# Substitutions at the interface of a two-helix minibinder for nitrite reductase (NO-forming)

## The target and the starting design

The target is nitrite reductase (NO-forming) from Verrucomicrobiaceae, an enzyme of the class that reduces nitrite to nitric oxide; the chain used here may be a single domain of it.

Target sequence: MKKLVTHLLAAACVLPLSSLVHADDSASISRGQAVYMQVCFACHQPTGMGLPPMFPALASSDWVNAKKPDRIIRMVLHGFTGPITINGKPFTSPAPLMPAQGNALNDAQIADVLTYVRNSFGNKADAVTPDQVKAIREAEKARTAMWTEAEITKIPTE

The binder is a 63-residue minibinder made of two helices joined by an aspartate-rich loop.

Starting design: DEERRERKRREYREIFKFFYRQTLKQYRQYKKENNDDDDDDDDKVIKNIERQMKLVYKAMLKQ

Both the structures and the changes in binding described here are computed by a model that judges predicted interfaces; none of them is measured.

In the starting model, both binder helices lie against a largely nonpolar surface. Helix 1 places Ile15 and Phe19 near target residues Met54, Leu51 and Phe55, while Tyr27 and Tyr30 cover target Phe41, Met37 and Pro46. Between these groups, binder Thr23 hydrogen-bonds to target Gln45 and to the backbone of target Ala42. Helix 2 runs from Ile49, against target Phe41 and Ala42, past Gln52, which hydrogen-bonds to target Gln101, to Leu55, Val56, Ala59 and Met60, which meet target Phe55, Pro99, Leu97 and Ala95. At the end of the chain, binder Gln63 hydrogen-bonds to target Thr81.

Each step below is compared with the parent, meaning the best design so far. The starting design is the first parent.

## Step 1: p.Val45Lys

The substitution p.Val45Lys, at the start of helix 2, ranks level with the parent, which is kept. Val45 makes only marginal contact with target Phe41. Lys45 lies against target Met37 instead, and binder Met60 adds contacts with target Pro96 and Leu97. Lysine's long carbon chain probably allows the contact with methionine, but the added contacts bring no predicted gain.

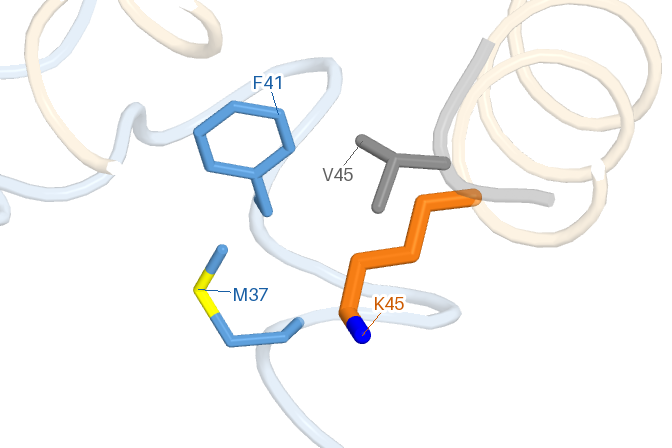
Step 1, p.Val45Lys, with the old side chain in gray, the new one in orange and target residues Met37 and Phe41 in blue. Dashes in these pictures mark polar contacts in a single prediction; some don't hold up in repeat predictions, and the text doesn't count them.

## Step 2: p.Tyr27Ile

In helix 1, p.Tyr27Ile is predicted to bind more weakly than the parent, so it is not carried forward. Tyr27 rests on target Phe41, one aromatic residue against another. The model does not place Ile27 with confidence, so its new contacts cannot be read. A likely reason for the loss is that isoleucine has no aromatic ring to set against the phenylalanine.

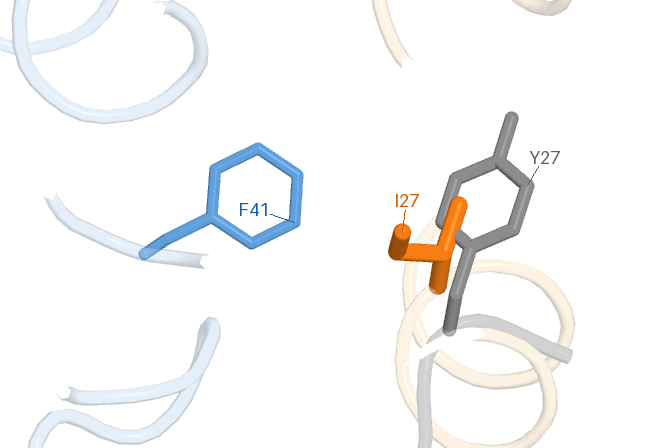
Step 2, p.Tyr27Ile, shown beside target Phe41.

## Step 3: p.Gln52Phe

The substitution p.Gln52Phe, midway along helix 2, is inferior to the parent by the score, and the parent stands. Gln52 touches target Ala42 and hydrogen-bonds to target Gln101. The position of Phe52 is too uncertain to assign contacts. The inference is that a bulky, nonpolar ring is a poor replacement for a polar side chain at a spot with a polar neighbor.

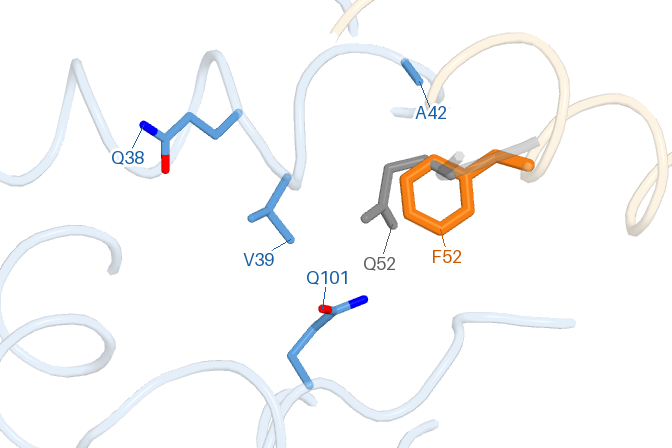
Step 3, p.Gln52Phe, with target residues Gln38, Val39, Ala42 and Gln101.

## Step 4: p.Gln63Arg

At the C-terminal end of the binder, p.Gln63Arg is predicted to be harmless: it ranks about even with the parent, which remains in place. Gln63 hydrogen-bonds to target Thr81. Arg63 gives up that bond and lies against target Pro96, while binder Tyr27 gains a contact with target Met37. One plausible reading is that the new packing offsets the lost hydrogen bond.

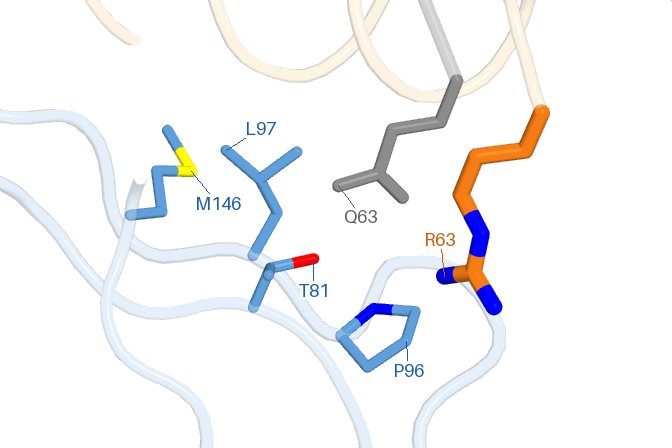
Step 4, p.Gln63Arg, with target residues Thr81, Pro96, Leu97 and Met146.

## Step 5: p.Tyr30Gln

The next substitution, p.Tyr30Gln in helix 1, comes out behind in the prediction, and the parent is unchanged. Tyr30 covers target Met37 and Pro46. Gln30 has no reliably modelled position. Glutamine is polar and lacks a ring, so it probably covers these two nonpolar residues less well.

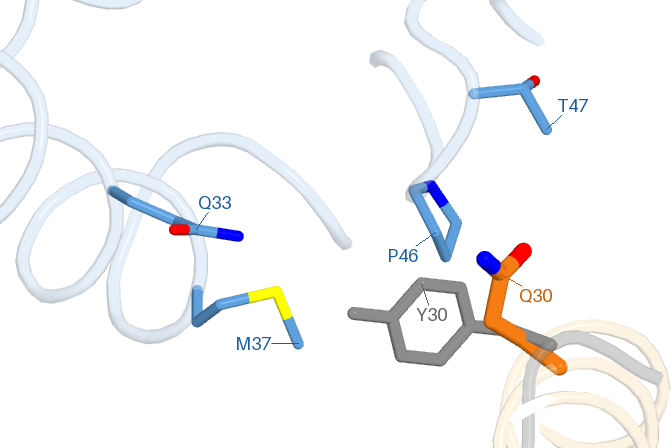
Step 5, p.Tyr30Gln, with target residues Gln33, Met37, Pro46 and Thr47.

## Step 6: p.Ala59Gln + p.Met60Leu

Two neighboring substitutions near the end of helix 2, p.Ala59Gln + p.Met60Leu, together rank higher than the parent and become the new parent. Ala59 touches target Leu97; Gln59 keeps that contact and adds target Met146, probably because its side chain is longer. Met60 touches target Ala95, whereas Leu60 meets both Ala95 and Leu97. The pair is tested only as a unit, so the gain cannot be divided between them.

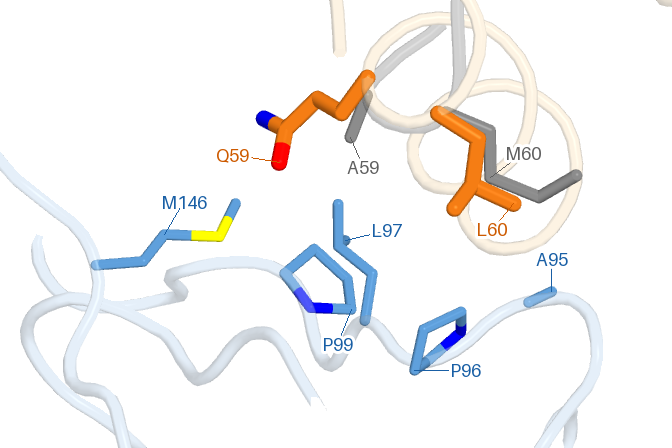
Step 6, p.Ala59Gln + p.Met60Leu, with target residues Ala95, Pro96, Leu97, Pro99 and Met146.

## Step 7: p.Tyr30Phe

Position 30 is tested again with p.Tyr30Phe, which scores about the same as the parent and is not adopted. In this parent, Tyr30 hydrogen-bonds to target Gln33 as well as covering Met37 and Pro46. Phe30 has no hydroxyl and loses the hydrogen bond, but it keeps both packing contacts. Binder Phe16 also loses its contact with target Ala95. Together with Step 5, this suggests that the ring matters more here than the hydroxyl.

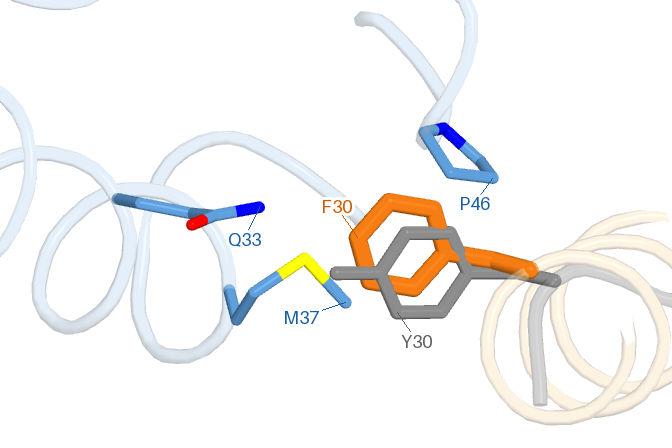
Step 7, p.Tyr30Phe, with target residues Gln33, Met37 and Pro46.

## Step 8: p.Phe19Leu + p.Gln63Lys

The combination p.Phe19Leu + p.Gln63Lys is predicted to bind far more weakly than the parent, which is retained. Phe19, in helix 1, packs against target Leu51 and Met54, and Gln63 hydrogen-bonds to target Thr81. Neither replacement is placed with confidence. The two changes are not separated, and the contacts do not show which one is responsible or why the drop is so large.

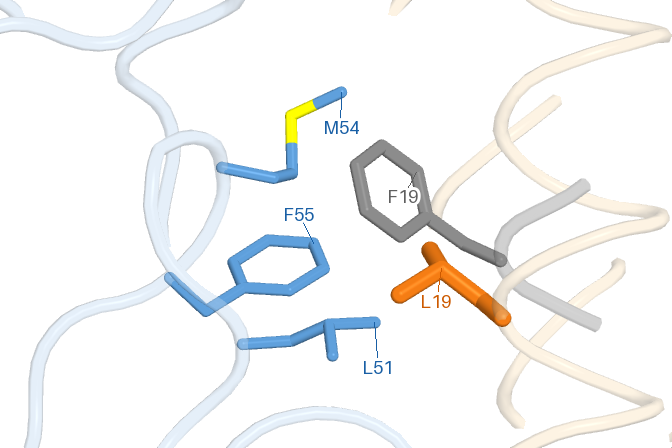
The p.Phe19Leu part of Step 8, with target residues Leu51, Met54 and Phe55.

## Step 9: p.Met53Ala + p.Leu55Arg + p.Gln63Lys

The triple substitution p.Met53Ala + p.Leu55Arg + p.Gln63Lys is strongly harmful in the prediction, and the parent does not change. In helix 2, Met53 only grazes target Ala42, while Leu55 packs against target Pro99. Gln63 again supplies the hydrogen bond to Thr81. None of the three new side chains has a dependable position. Placing a charged arginine where leucine meets a proline may contribute, but no single change can be blamed.

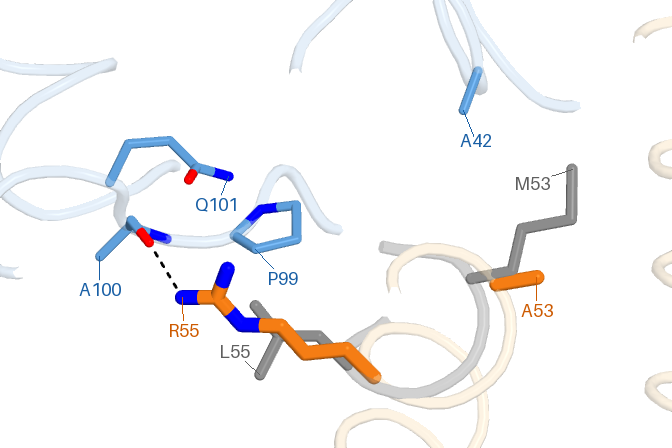
The p.Met53Ala and p.Leu55Arg parts of Step 9, with target residues Ala42, Pro99, Ala100 and Gln101.

## Step 10: p.Phe19Ala

Taken alone in helix 1, p.Phe19Ala is superior to the parent by the score and becomes the new parent. Phe19 packs on target Leu51 and Met54, while Ala19 has only faint contact with Leu51, Met54 and Phe55. Elsewhere, binder Met53 now reaches target Phe55. The smaller side chain may leave room for that contact. A large side chain at position 19 is therefore not required in the model, so lost bulk is an unsafe explanation for Step 8.

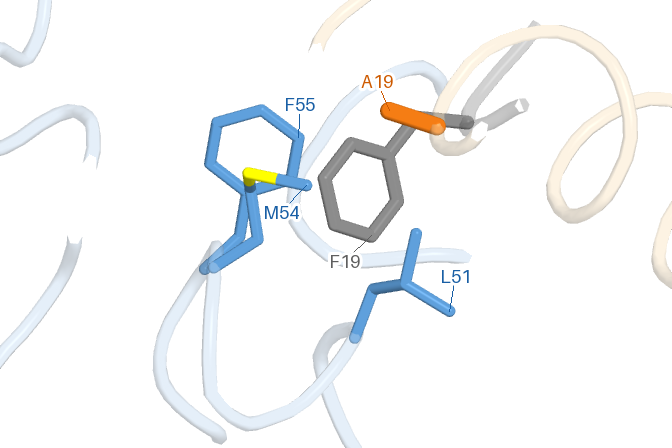
Step 10, p.Phe19Ala, with target residues Leu51, Met54 and Phe55.

## Step 11: p.Gln26Asn + p.Asn48Ile + p.Tyr57Phe

The three substitutions p.Gln26Asn + p.Asn48Ile + p.Tyr57Phe come out ahead in the prediction as a group, and the design carrying them is the next parent. In helix 1, Gln26 packs on target Pro46, while Asn26 hydrogen-bonds to target Gln45. In helix 2, Asn48 barely meets target Gln38, whereas Ile48 packs on both Gln38 and Phe41, as might be expected of a nonpolar side chain beside an aromatic one. Neither Tyr57 nor Phe57 holds a steady target contact.

Other contacts shift too. Binder Arg51 gains a hydrogen bond to the backbone of target Gln38, while binder Tyr27 loses Phe41 and binder Ile49 loses Ala42. The improvement belongs to the group, not to any one member.

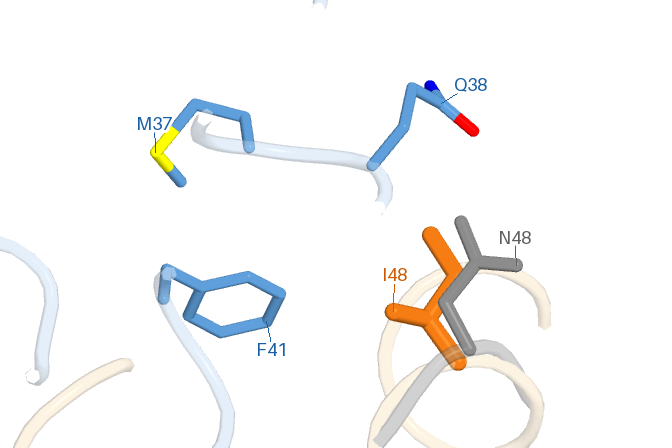
The p.Asn48Ile part of Step 11, with target residues Met37, Gln38 and Phe41.

## Step 12: p.Ile15Phe + p.Leu60Tyr

The pair p.Ile15Phe + p.Leu60Tyr ranks far lower than the parent, which is kept. In helix 1, Phe15 retains the contacts of Ile15 with target Met54 and Pro94. In helix 2, Leu60 packs on target Ala95 and Leu97, but Tyr60 makes only slight contact with Pro94 and Leu97. Binder Val56 loses Leu97 as well. The larger, more polar tyrosine may fit this nonpolar patch poorly, though the pair leaves each share of the harm unresolved.

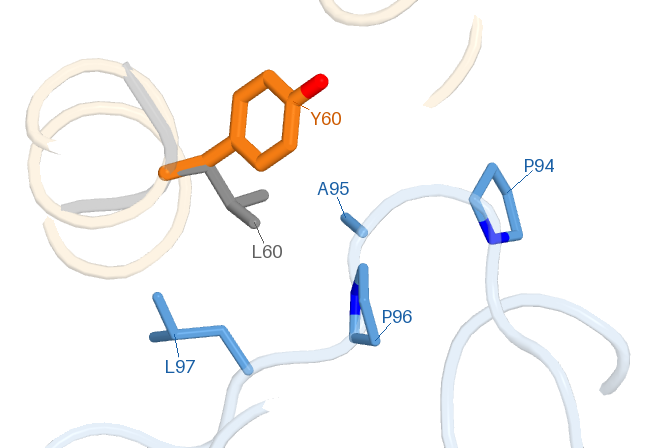
The p.Leu60Tyr part of Step 12, with target residues Pro94, Ala95, Pro96 and Leu97.

## Step 13: p.Ile48His

Replacing the new isoleucine, p.Ile48His is predicted to be harmful, and the parent holds. Ile48 packs on target Gln38 and Phe41; His48 keeps only Gln38. The hydrogen bond from binder Arg51 to the backbone of Gln38 also disappears. Binder Tyr27 regains Phe41 and Ile49 regains Ala42, yet the score still falls. Histidine is more polar than isoleucine, which probably makes it a weaker partner for Phe41.

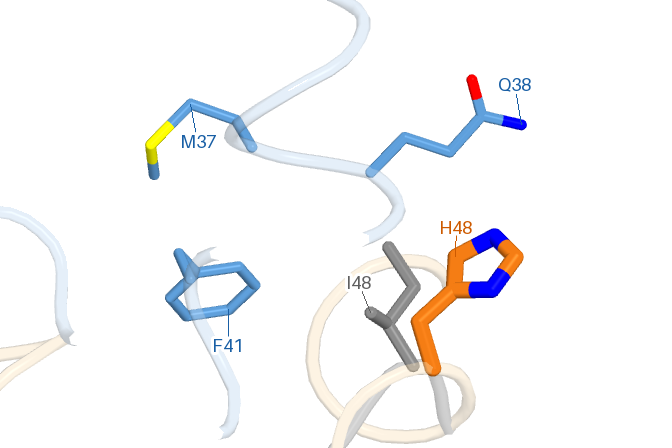
Step 13, p.Ile48His, with target residues Met37, Gln38 and Phe41.

## Step 14: p.Gln52Arg

In the middle of helix 2, p.Gln52Arg shows no clear difference from the parent in the prediction, and the parent stays. Gln52 packs on target Val39 and Ala42 and hydrogen-bonds to target Gln101. Arg52 keeps only Ala42, and binder Arg51 loses its hydrogen bond to the backbone of Gln38. The contacts alone would suggest a loss, so they do not explain the even result. Unlike the phenylalanine of Step 3, arginine is polar, which may be why it is tolerated.

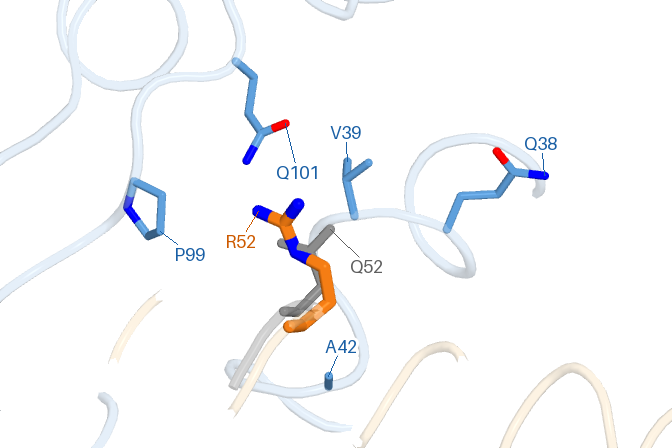
Step 14, p.Gln52Arg, with target residues Gln38, Val39, Ala42, Pro99 and Gln101.

## Step 15: p.Val45Lys on the current parent

Made again in the altered background, p.Val45Lys is predicted to bind more tightly than the parent and takes its place. Val45 now packs on target Phe41. Lys45 keeps that contact and adds target Met37, probably through its longer carbon chain. Binder Ile49 regains target Ala42, while Gln52 loses Val39. In Step 1 the same lysine met Met37 but not Phe41 and brought no gain, so its value appears to depend on the surrounding residues.

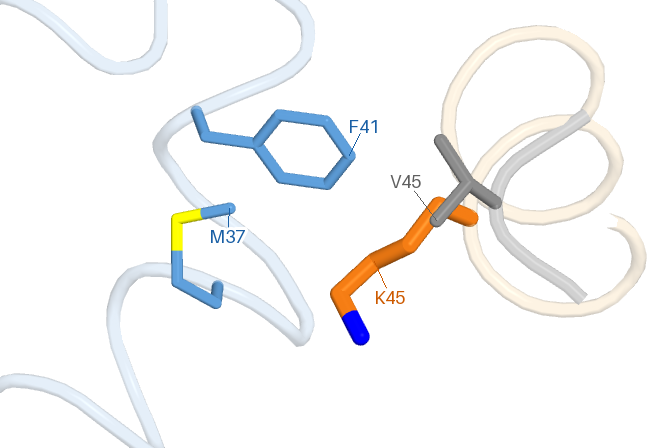
Step 15, p.Val45Lys, with target residues Met37 and Phe41.

## Step 16: p.Asp41Ile

In the loop between the helices, p.Asp41Ile is neutral in the prediction, and the parent is not replaced. Neither Asp41 nor Ile41 keeps a steady contact with the target. Binder Met53 loses target Phe55, with no visible cost to the ranking. The lack of direct contact probably explains why even a change from a charged to a nonpolar side chain matters little.

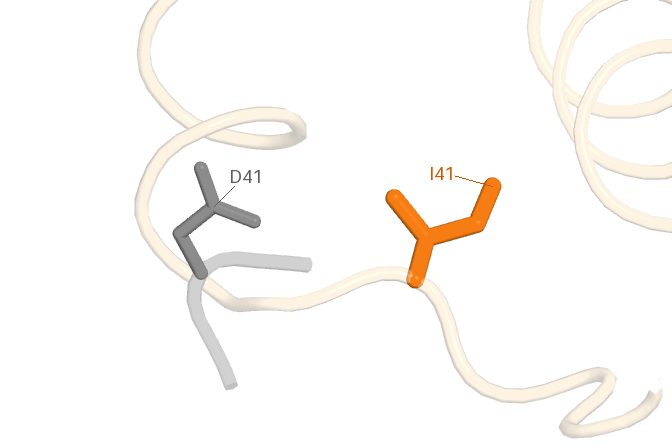
Step 16, p.Asp41Ile, with the old binder laid onto the new pose and no target residue close enough to be drawn.

## Step 17: p.Gln52Arg on the current parent

Repeated now that Lys45 is present, p.Gln52Arg is again predicted to be harmless, neither ahead of nor behind the parent, which remains. Gln52 packs on target Ala42. Arg52 keeps that contact and hydrogen-bonds to target Gln101. In Step 14 arginine lacked this bond and also ranked level, so the bond does not appear to decide the outcome.

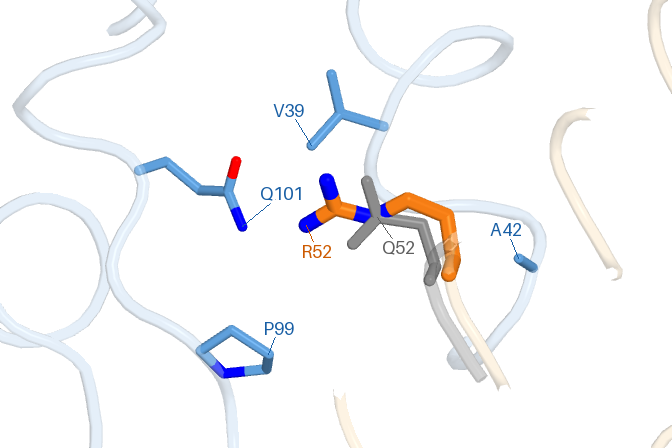
Step 17, p.Gln52Arg, with target residues Val39, Ala42, Pro99 and Gln101.

## Step 18: p.Phe16Pro

In helix 1, p.Phe16Pro is far inferior to the parent by the score and is not carried forward. Phe16 packs on target Met54 and Ala95, whereas Pro16 has no steady target contact. Binder Phe57 picks up Ala95, but Val56 loses Leu97. Besides removing the aromatic ring, proline fits poorly within a helix, so the damage may extend beyond the lost contacts.

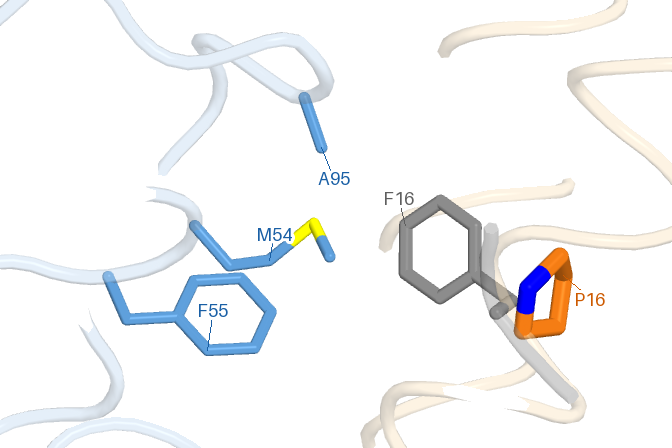
Step 18, p.Phe16Pro, with target residues Met54, Phe55 and Ala95.

## The final design

The best design is the parent established in Step 15. It carries p.Phe19Ala + p.Gln26Asn + p.Val45Lys + p.Asn48Ile + p.Tyr57Phe + p.Ala59Gln + p.Met60Leu. It is predicted to bind far more tightly than the starting design, and the model places its interface with confidence.

Final design: DEERRERKRREYREIFKFAYRQTLKNYRQYKKENNDDDDDDDDKKIKIIERQMKLVFKQLLKQ

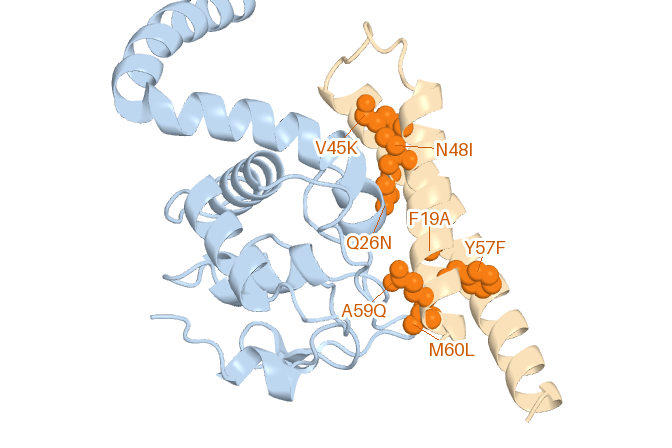
The whole final complex, with the target in pale blue, the binder in pale orange and the side chains that differ from the start as orange spheres.

## What this target wants from a binder

The predictions favor a binder that covers two nonpolar areas of the target and keeps polar side chains between and beside them.

The first area is formed by target Met37, Phe41 and Pro46. Here the predictions favor an aromatic residue at binder position 30, where phenylalanine serves as well as tyrosine but glutamine does not, and tyrosine rather than isoleucine at position 27. Isoleucine is preferred to histidine at position 48; its advantage over asparagine is seen only within a group. Lysine at position 45 helps in the later background, though not in the first.

The second area includes target Leu51, Met54, Phe55, Ala95, Leu97 and Pro99. Phenylalanine at position 16 is strongly preferred to proline, the only alternative tried. Alanine beats phenylalanine at position 19, so more bulk is not always better. Glutamine at 59 and leucine at 60 are favored as a pair. Ile15, Met53 and Leu55 are sensible to keep, but their replacements were tested only in harmful combinations.

Between these areas, position 52 accepts glutamine or arginine but not phenylalanine. At position 63, glutamine and arginine rank alike; lysine appears only in two strongly harmful combinations, which makes it suspect but not proven to be at fault. Loop position 41 tolerates change.

The predictions therefore advise against stripping the aromatic rings from positions 27 and 30, putting proline at position 16, or placing a bulky nonpolar ring at position 52. They also show that a substitution can be worth retesting once its neighbors have changed.